Biochemist: The target is a DUF6129 domain-containing protein from Pseudomonadota.

Target sequence: MIDSIRIDAARLEAIVHALLELPATLDDESVAGSMRSLFPDLRFTSCADDDIPARSKPVAEVGKAAASEAPLFRLYLIDASEHCLRLTNDPELACGIVLARCDED

Starting nanobody: EVQLVESGGGVVQPGGSLRLSCVASRITVSTNIMAWYRQTPGNQRDWLATIFSSGRTYYADSVKGRFTVSRDNAKNTVYLQMNSLRPEDTALYYCRDSRNGYWGQGTLVTVSS

In silico complex, binder last:
């Protein structure tokens, strides 16, 4: 149902804004911890973007590497309804975000 | 320790307005990320609005156009202006210091005819 979407466009914009305000030098664990504090009703985890299966579609790209103009992060939706985090492309199932760090080196 | 004190809740008829206040101590609202949430019995707290240190604001679709978050940095206070209130807005409203993870005690809003 449309009324059950937890991460709508406005929420995603707030998430992107928060990521951009974090120090660029934070490691992935610290970024995820900061995001959990900022958005306590959502789940956050991190991984390398190269670990994301091709079938998963990013919902946002955040930041820019200075030299390549590639994003610093790609964001993917996750579903945790069964106590296991799983990637989803269905916004009605989404309860959180994977913060997938892109290779900037 | 950090204290967030919400006030301004009460009983109002549908279509009415209320202004909630959140006075902060031991943190500075202007350099923080402040948010409003609400909770009905048996449910998780629902996000409503966030105001970032830059002053940029974001709203849940359910309240966009009716609610406005703002702050008064001199009074170290965050506000939630609620207009065009509906019975489904009845809830306990919480202010949150999102950077440090602190919650206020909440202020009750009841919208009933």
């Amino acid at each position: 149902m449309i009324d059950s979407i937890r991460i709508d466009a406005a929420r995603l914009e707030a998430i992107v804004h928060a990521l951009l305000e974090l120090p660029a030098t934070l490691d992935d664990e610290s970024v995820a911890g900061s995001m959990r504090s900022l958005f306590p009703d959502l789940r956050f985890t991190s991984c390398a973007d190269d670990d994301i299966p091709a079938r998963s579609k990013p919902v946002a790209e955040v930041g820019k590497a200075a030299a390549s103009e590639a994003p610093l992060f790609r964001l993917y939706l996750i579903d945790a309804s069964e106590h296991c985090l799983r990637l989803t492309n269905d916004p009605e199932l989404a309860c959180g975000i994977v913060l997938a760090r892109c290779d900037e080196d | 320790e950090v204290q967030l004190v919400e006030s301004g809740g009460g009983v109002v008829q549908p279509g009415g307005s209320l202004r909630l206040s959140c006075v902060a101590s031991r943190i500075t609202v202007s350099t923080n990320i402040m948010a409003w949430y609400r909770q009905t019995p048996g449910n998780q707290r629902d996000w409503l609005a966030t105001i970032f240190s830059s002053g940029r604001t974001y709203y849940a679709d359910s309240v966009k156009g009716r609610f406005t978050v703002s702050r008064d940095n001199a009074k170290n206070t965050v506000y939630l202006q609620m207009n065009s209130l509906r019975p489904e807005d009845t809830a306990l409203y919480y202010c949150r210091d999102s950077r440090n993870g602190y919650w206020g005690q909440g202020t009750l809003v009841t919208v009933s005819s």

Structural biologist: Every structure and outcome here is a model's prediction, untested by experiment.

Biochemist: Does the replacement I33M, numbering sequentially along the nanobody, improve recognition of the target?

Structural biologist: Yes, predicted recognition improves. In CDR1, I33 rests against target L38, while M33 also reaches F39. Methionine's longer, flexible chain probably fits this hydrophobic patch better, although binder S98 loses a backbone hydrogen bond to target S37. The I33M design becomes the incumbent.

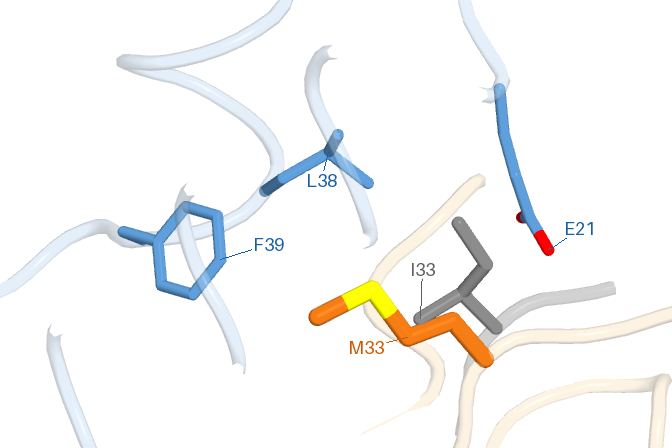
I33M beside target E21, L38 and F39, with the old side chain gray, the new one orange and target residues blue. Throughout, dashed lines are the polar contacts of just the one model drawn; the discussion ignores those that don't recur across predictions.

Biochemist: Tell me whether Y58R improves affinity.

Structural biologist: No, predicted affinity drops sharply. In CDR2, Y58 lies against E13, A14 and H17 on a target helix and hydrogen-bonds to H17. Arginine might seem a partner for E13, but it lacks the aromatic ring, and no reliable binding arrangement emerges. Tyrosine stays.

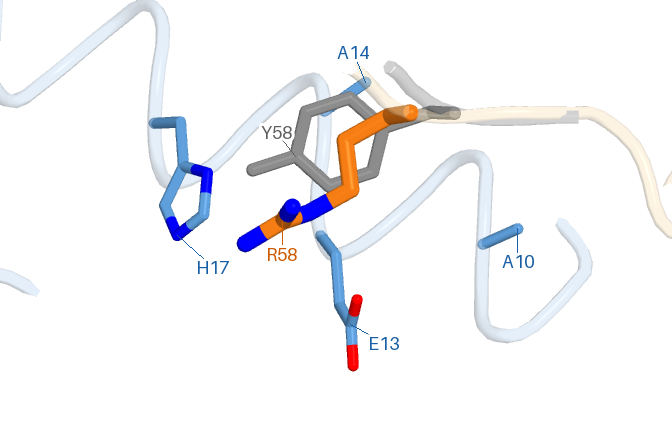
Y58R with target A10, E13, A14 and H17.

Biochemist: What does S98N do to the strength of the complex?

Structural biologist: It weakens the modelled complex greatly. S98, in CDR3, touches target L38, whereas the asparagine variant cannot be placed with confidence. A larger polar group may be hard to accommodate beside that leucine. We keep serine.

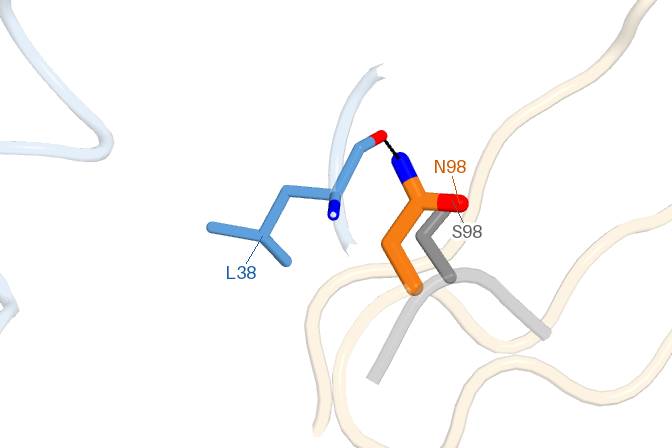
S98N with target L38.

Biochemist: Characterise the binding outcome of F52S.

Structural biologist: Predicted binding is impaired. F52, in CDR2, covers target A14, H17, A18 and E21; serine offers only a hydrogen bond to E21. Binder M33 trades F39 for A18 and E21, and binder Y37 gains a hydrogen bond to the L38 backbone, but binder D61 loses contact with target D8. The new polar bonds apparently cannot repay the lost hydrophobic cover, so the incumbent stands.

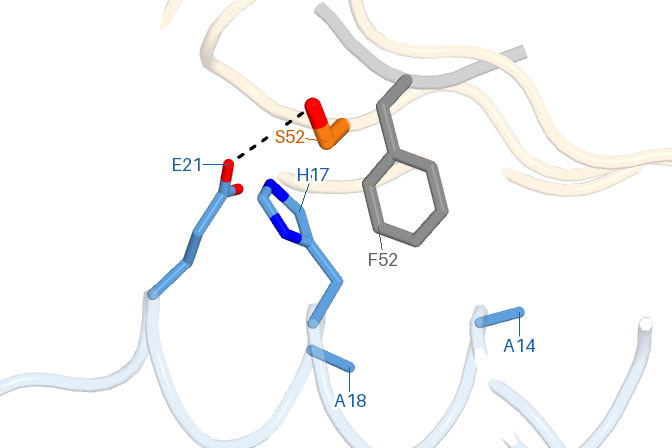
F52S with target A14, H17, A18 and E21.

Biochemist: In what direction, if any, would N100Y move binding?

Structural biologist: Steeply downward, by prediction. N100, in CDR3, has no consistent contact with the target, yet tyrosine leaves the model without a dependable pose. The contacts don't explain this. Asparagine remains.

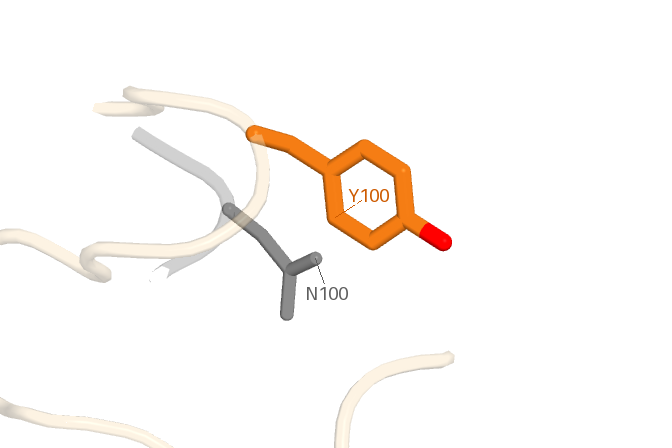
N100Y, with no target residue near enough to draw.

Biochemist: Does Y58N confer better recognition?

Structural biologist: No, computed recognition is much worse, with no convincing placement. Asparagine can form hydrogen bonds, but is probably too short to reproduce tyrosine's bond to target H17 while covering E13 and A14. It is dropped.

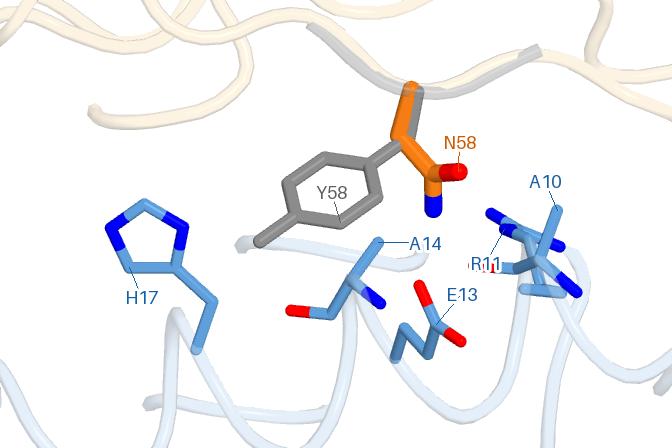
Y58N laid onto the earlier design's pose, near target E13, A14 and H17.

Biochemist: Does affinity rise with Y58W?

Structural biologist: No, expected affinity falls heavily, and the docking becomes uncertain. Tryptophan is aromatic, but bulkier and without the hydroxyl. I infer that the target surface at E13, A14 and H17 needs more than just any ring. The incumbent holds.

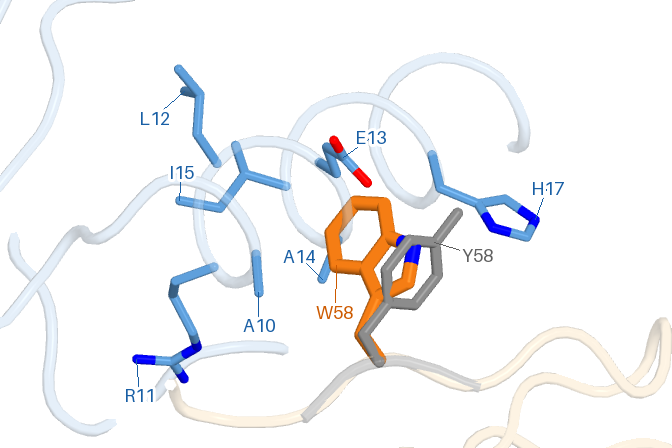
Y58W superimposed on the earlier design's pose, near target E13, A14 and H17.

Biochemist: How does F52L affect the strength of the complex?

Structural biologist: It strengthens the predicted complex. Leucine keeps phenylalanine's contacts with target H17, A18 and E21 but gives up A14. Binder M33 leaves F39 and gains A18, E21 and L22, while hydrogen bonds from binder Y37 to target R11 and from the binder D61 backbone to target D8 disappear. Serine also let M33 reach the helix, so leucine's advantage may be making room while staying hydrophobic. The new incumbent carries I33M and F52L.

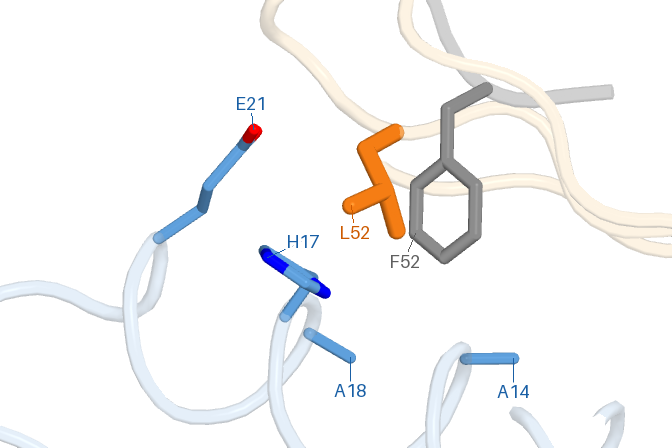
F52L with target A14, H17, A18 and E21.

Biochemist: Characterise binding after G101T.

Structural biologist: Predicted binding is essentially unchanged. Glycine and threonine both only graze target S37 from CDR3, and binder D97 loses its backbone hydrogen bond to S37. The added side chain seems to contribute little, so it isn't carried forward.

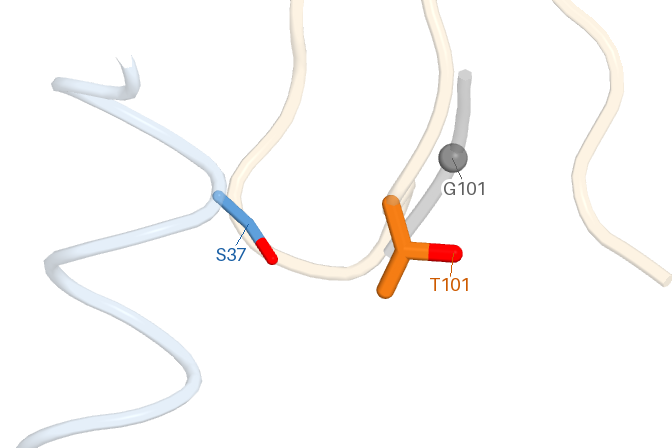
G101T with target S37.

Biochemist: Which way, if at all, does Y58T move binding?

Structural biologist: Far downward in the model, which finds no trustworthy pose. Threonine retains a hydroxyl, but holds it close to the backbone, presumably out of reach of target H17, and offers little surface to E13 and A14. We keep tyrosine.

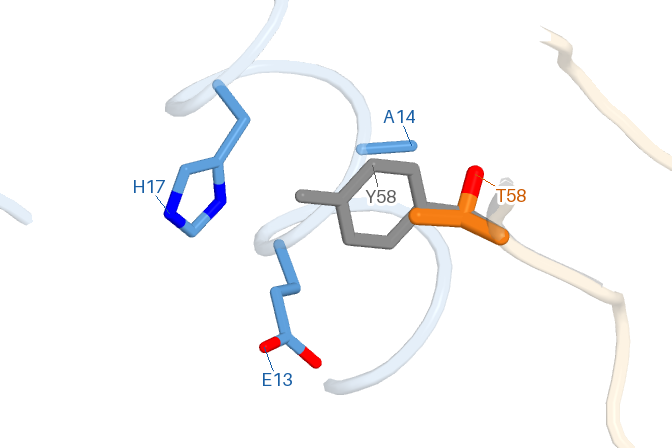
Y58T placed on the earlier design's pose, with target E13, A14 and H17.

Biochemist: Is the target better recognised with Y58I?

Structural biologist: No, predicted recognition worsens greatly, and the binder's position is unresolved. Isoleucine is hydrophobic, which might suit target A14, but has neither a flat face nor a hydrogen-bonding group for H17. It is set aside.

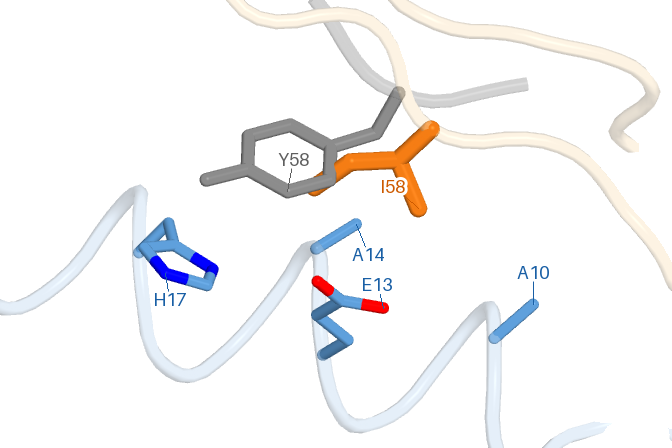
Y58I with target A10, E13, A14 and H17.

Biochemist: Tell me whether S98A raises affinity.

Structural biologist: No, computed affinity drops steeply. In this incumbent, S98 merely brushes target S34, S37 and L38, yet alanine yields no reliable complex. Those light contacts don't account for it. Since both larger and smaller replacements fare badly, serine's compact hydroxyl might support the loop's shape. Serine stays.

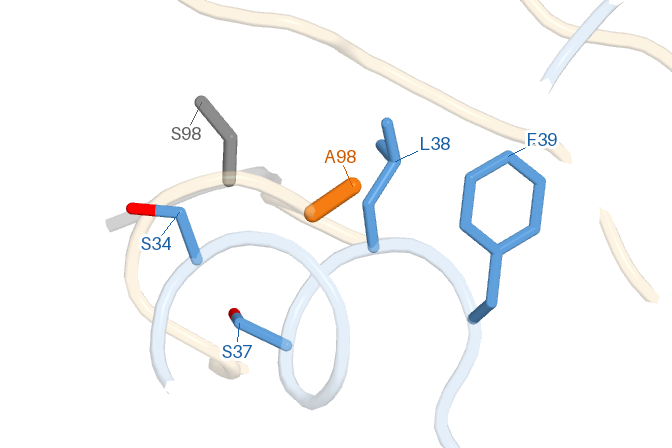
S98A laid onto the earlier design's pose, with target S34, S37, L38 and F39.

Biochemist: What does S54G do to the complex's strength?

Structural biologist: It weakens it greatly, according to the prediction. S54, in CDR2, hydrogen-bonds to target E21 through both backbone and side chain. Glycine removes the hydroxyl and may loosen the loop, and no credible pose remains. The incumbent is retained.

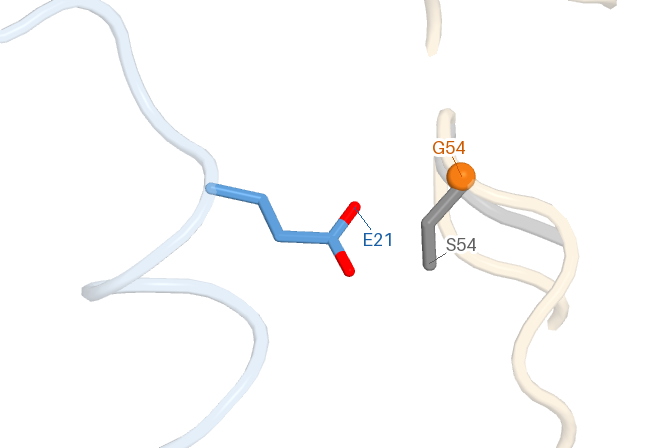
S54G superimposed on the earlier design's pose, with target E21.

Biochemist: What is the binding outcome of M33L?

Structural biologist: Severely impaired binding is predicted. M33 now bridges target A18, E21, L22 and L38, while the leucine variant has no well-defined placement. Leucine, like the original isoleucine, is branched and shorter, suggesting that reach and flexibility matter alongside hydrophobicity. Methionine stays.

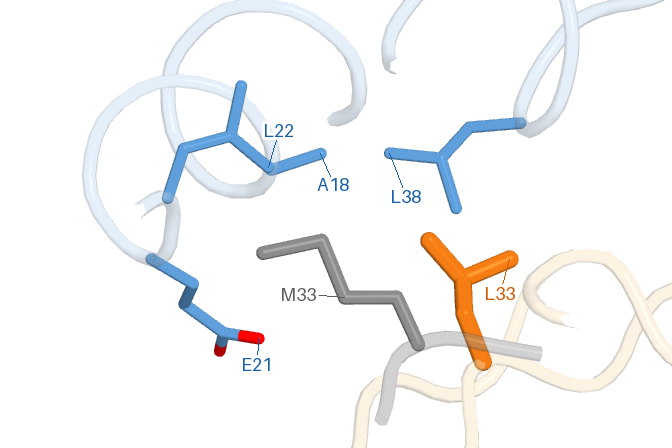
M33L with target A18, E21, L22 and L38.

Biochemist: In what direction would S54K shift binding?

Structural biologist: Sharply downward in the prediction, with no secure pose. Lysine complements the charge of target E21, but its long chain probably cannot recreate serine's close hydrogen bonding to that carboxylate. It is discarded.

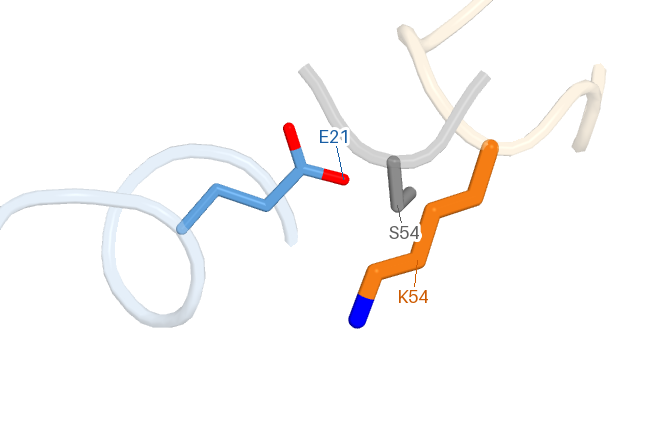
S54K with target E21.

Biochemist: Does Y58Q improve recognition?

Structural biologist: No, modelled recognition is far poorer, and the arrangement is again uncertain. Glutamine reaches further than asparagine, but its flexible chain seems no substitute for a rigid ring against target E13, A14 and H17. Tyrosine remains.

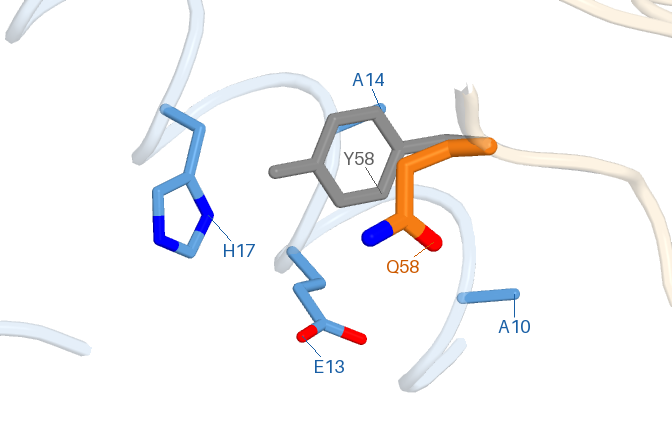
Y58Q placed on the earlier design's pose, with target A10, E13, A14 and H17.

Biochemist: Is affinity any higher with S54N?

Structural biologist: No, predicted affinity is much lower, without a dependable pose. Asparagine can donate hydrogen bonds, but from a different distance and angle. Together with glycine and lysine, this suggests that target E21 favors serine's particular geometry. The incumbent stands.

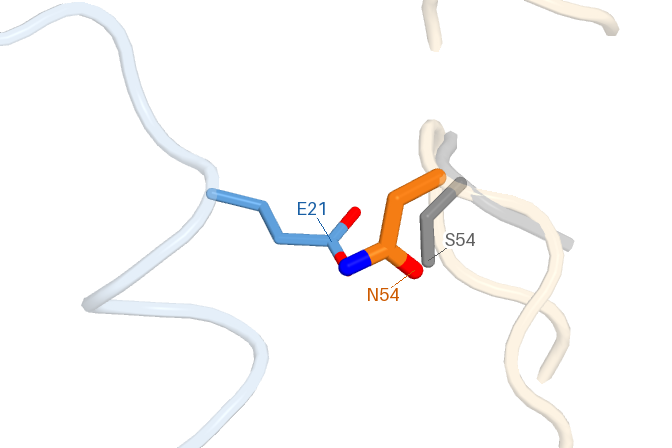
S54N laid onto the earlier design's pose, with target E21.

Biochemist: What does Y58M do to the strength of the complex?

Structural biologist: It weakens the computed complex greatly, leaving no convincing fit. Methionine might drape over target E13 and A14, but is a poor hydrogen-bond partner for H17. The results at this position all fit a need for ring and hydroxyl together, though none separates their contributions. Tyrosine is kept.

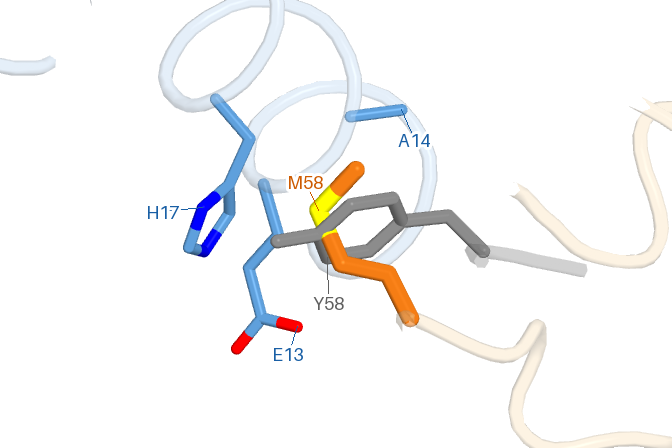
Y58M with target E13, A14 and H17.

Biochemist: Which design is best overall?

Structural biologist: The one carrying I33M and F52L. It is predicted to bind far better than the starting nanobody, although confidence in its interface is only moderate.

Final sequence: EVQLVESGGGVVQPGGSLRLSCVASRITVSTNMMAWYRQTPGNQRDWLATILSSGRTYYADSVKGRFTVSRDNAKNTVYLQMNSLRPEDTALYYCRDSRNGYWGQGTLVTVSS

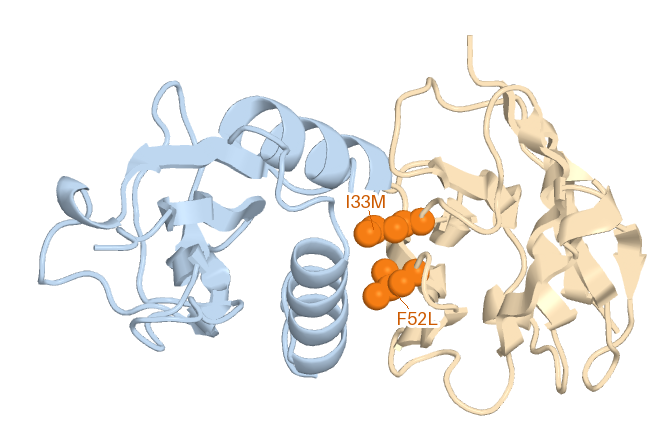
The whole final complex, target pale blue and binder pale orange, with the side chains that differ from the start as orange spheres.

Biochemist: What does this target want from a binder?

Structural biologist: The predictions favor well-fitted hydrophobic side chains flanked by precisely placed hydroxyls. On the binder, that means a long, unbranched methionine at 33 spanning target A18, L22 and L38, and a medium-sized leucine at 52 against H17, A18 and E21. They favor tyrosine at 58, covering target E13 and A14 and bonding to H17, and serine at 54, bonding to E21.

Other binder residues share the modelled interface but were never varied. S53 also bonds to target E21, R56 to H17, Y37 to L38 and D41, and R96 to S37. W47 lies against target A10, R11, A14 and F39, and W103 against P40.

The predictions argue against branched side chains at binder position 33, against shrinking 52 to serine, and against trading Y58 or S54 for a positive charge just because a target glutamate is nearby. They also favor leaving S98 and N100 alone, since even CDR3 side chains with little target contact can be costly to replace.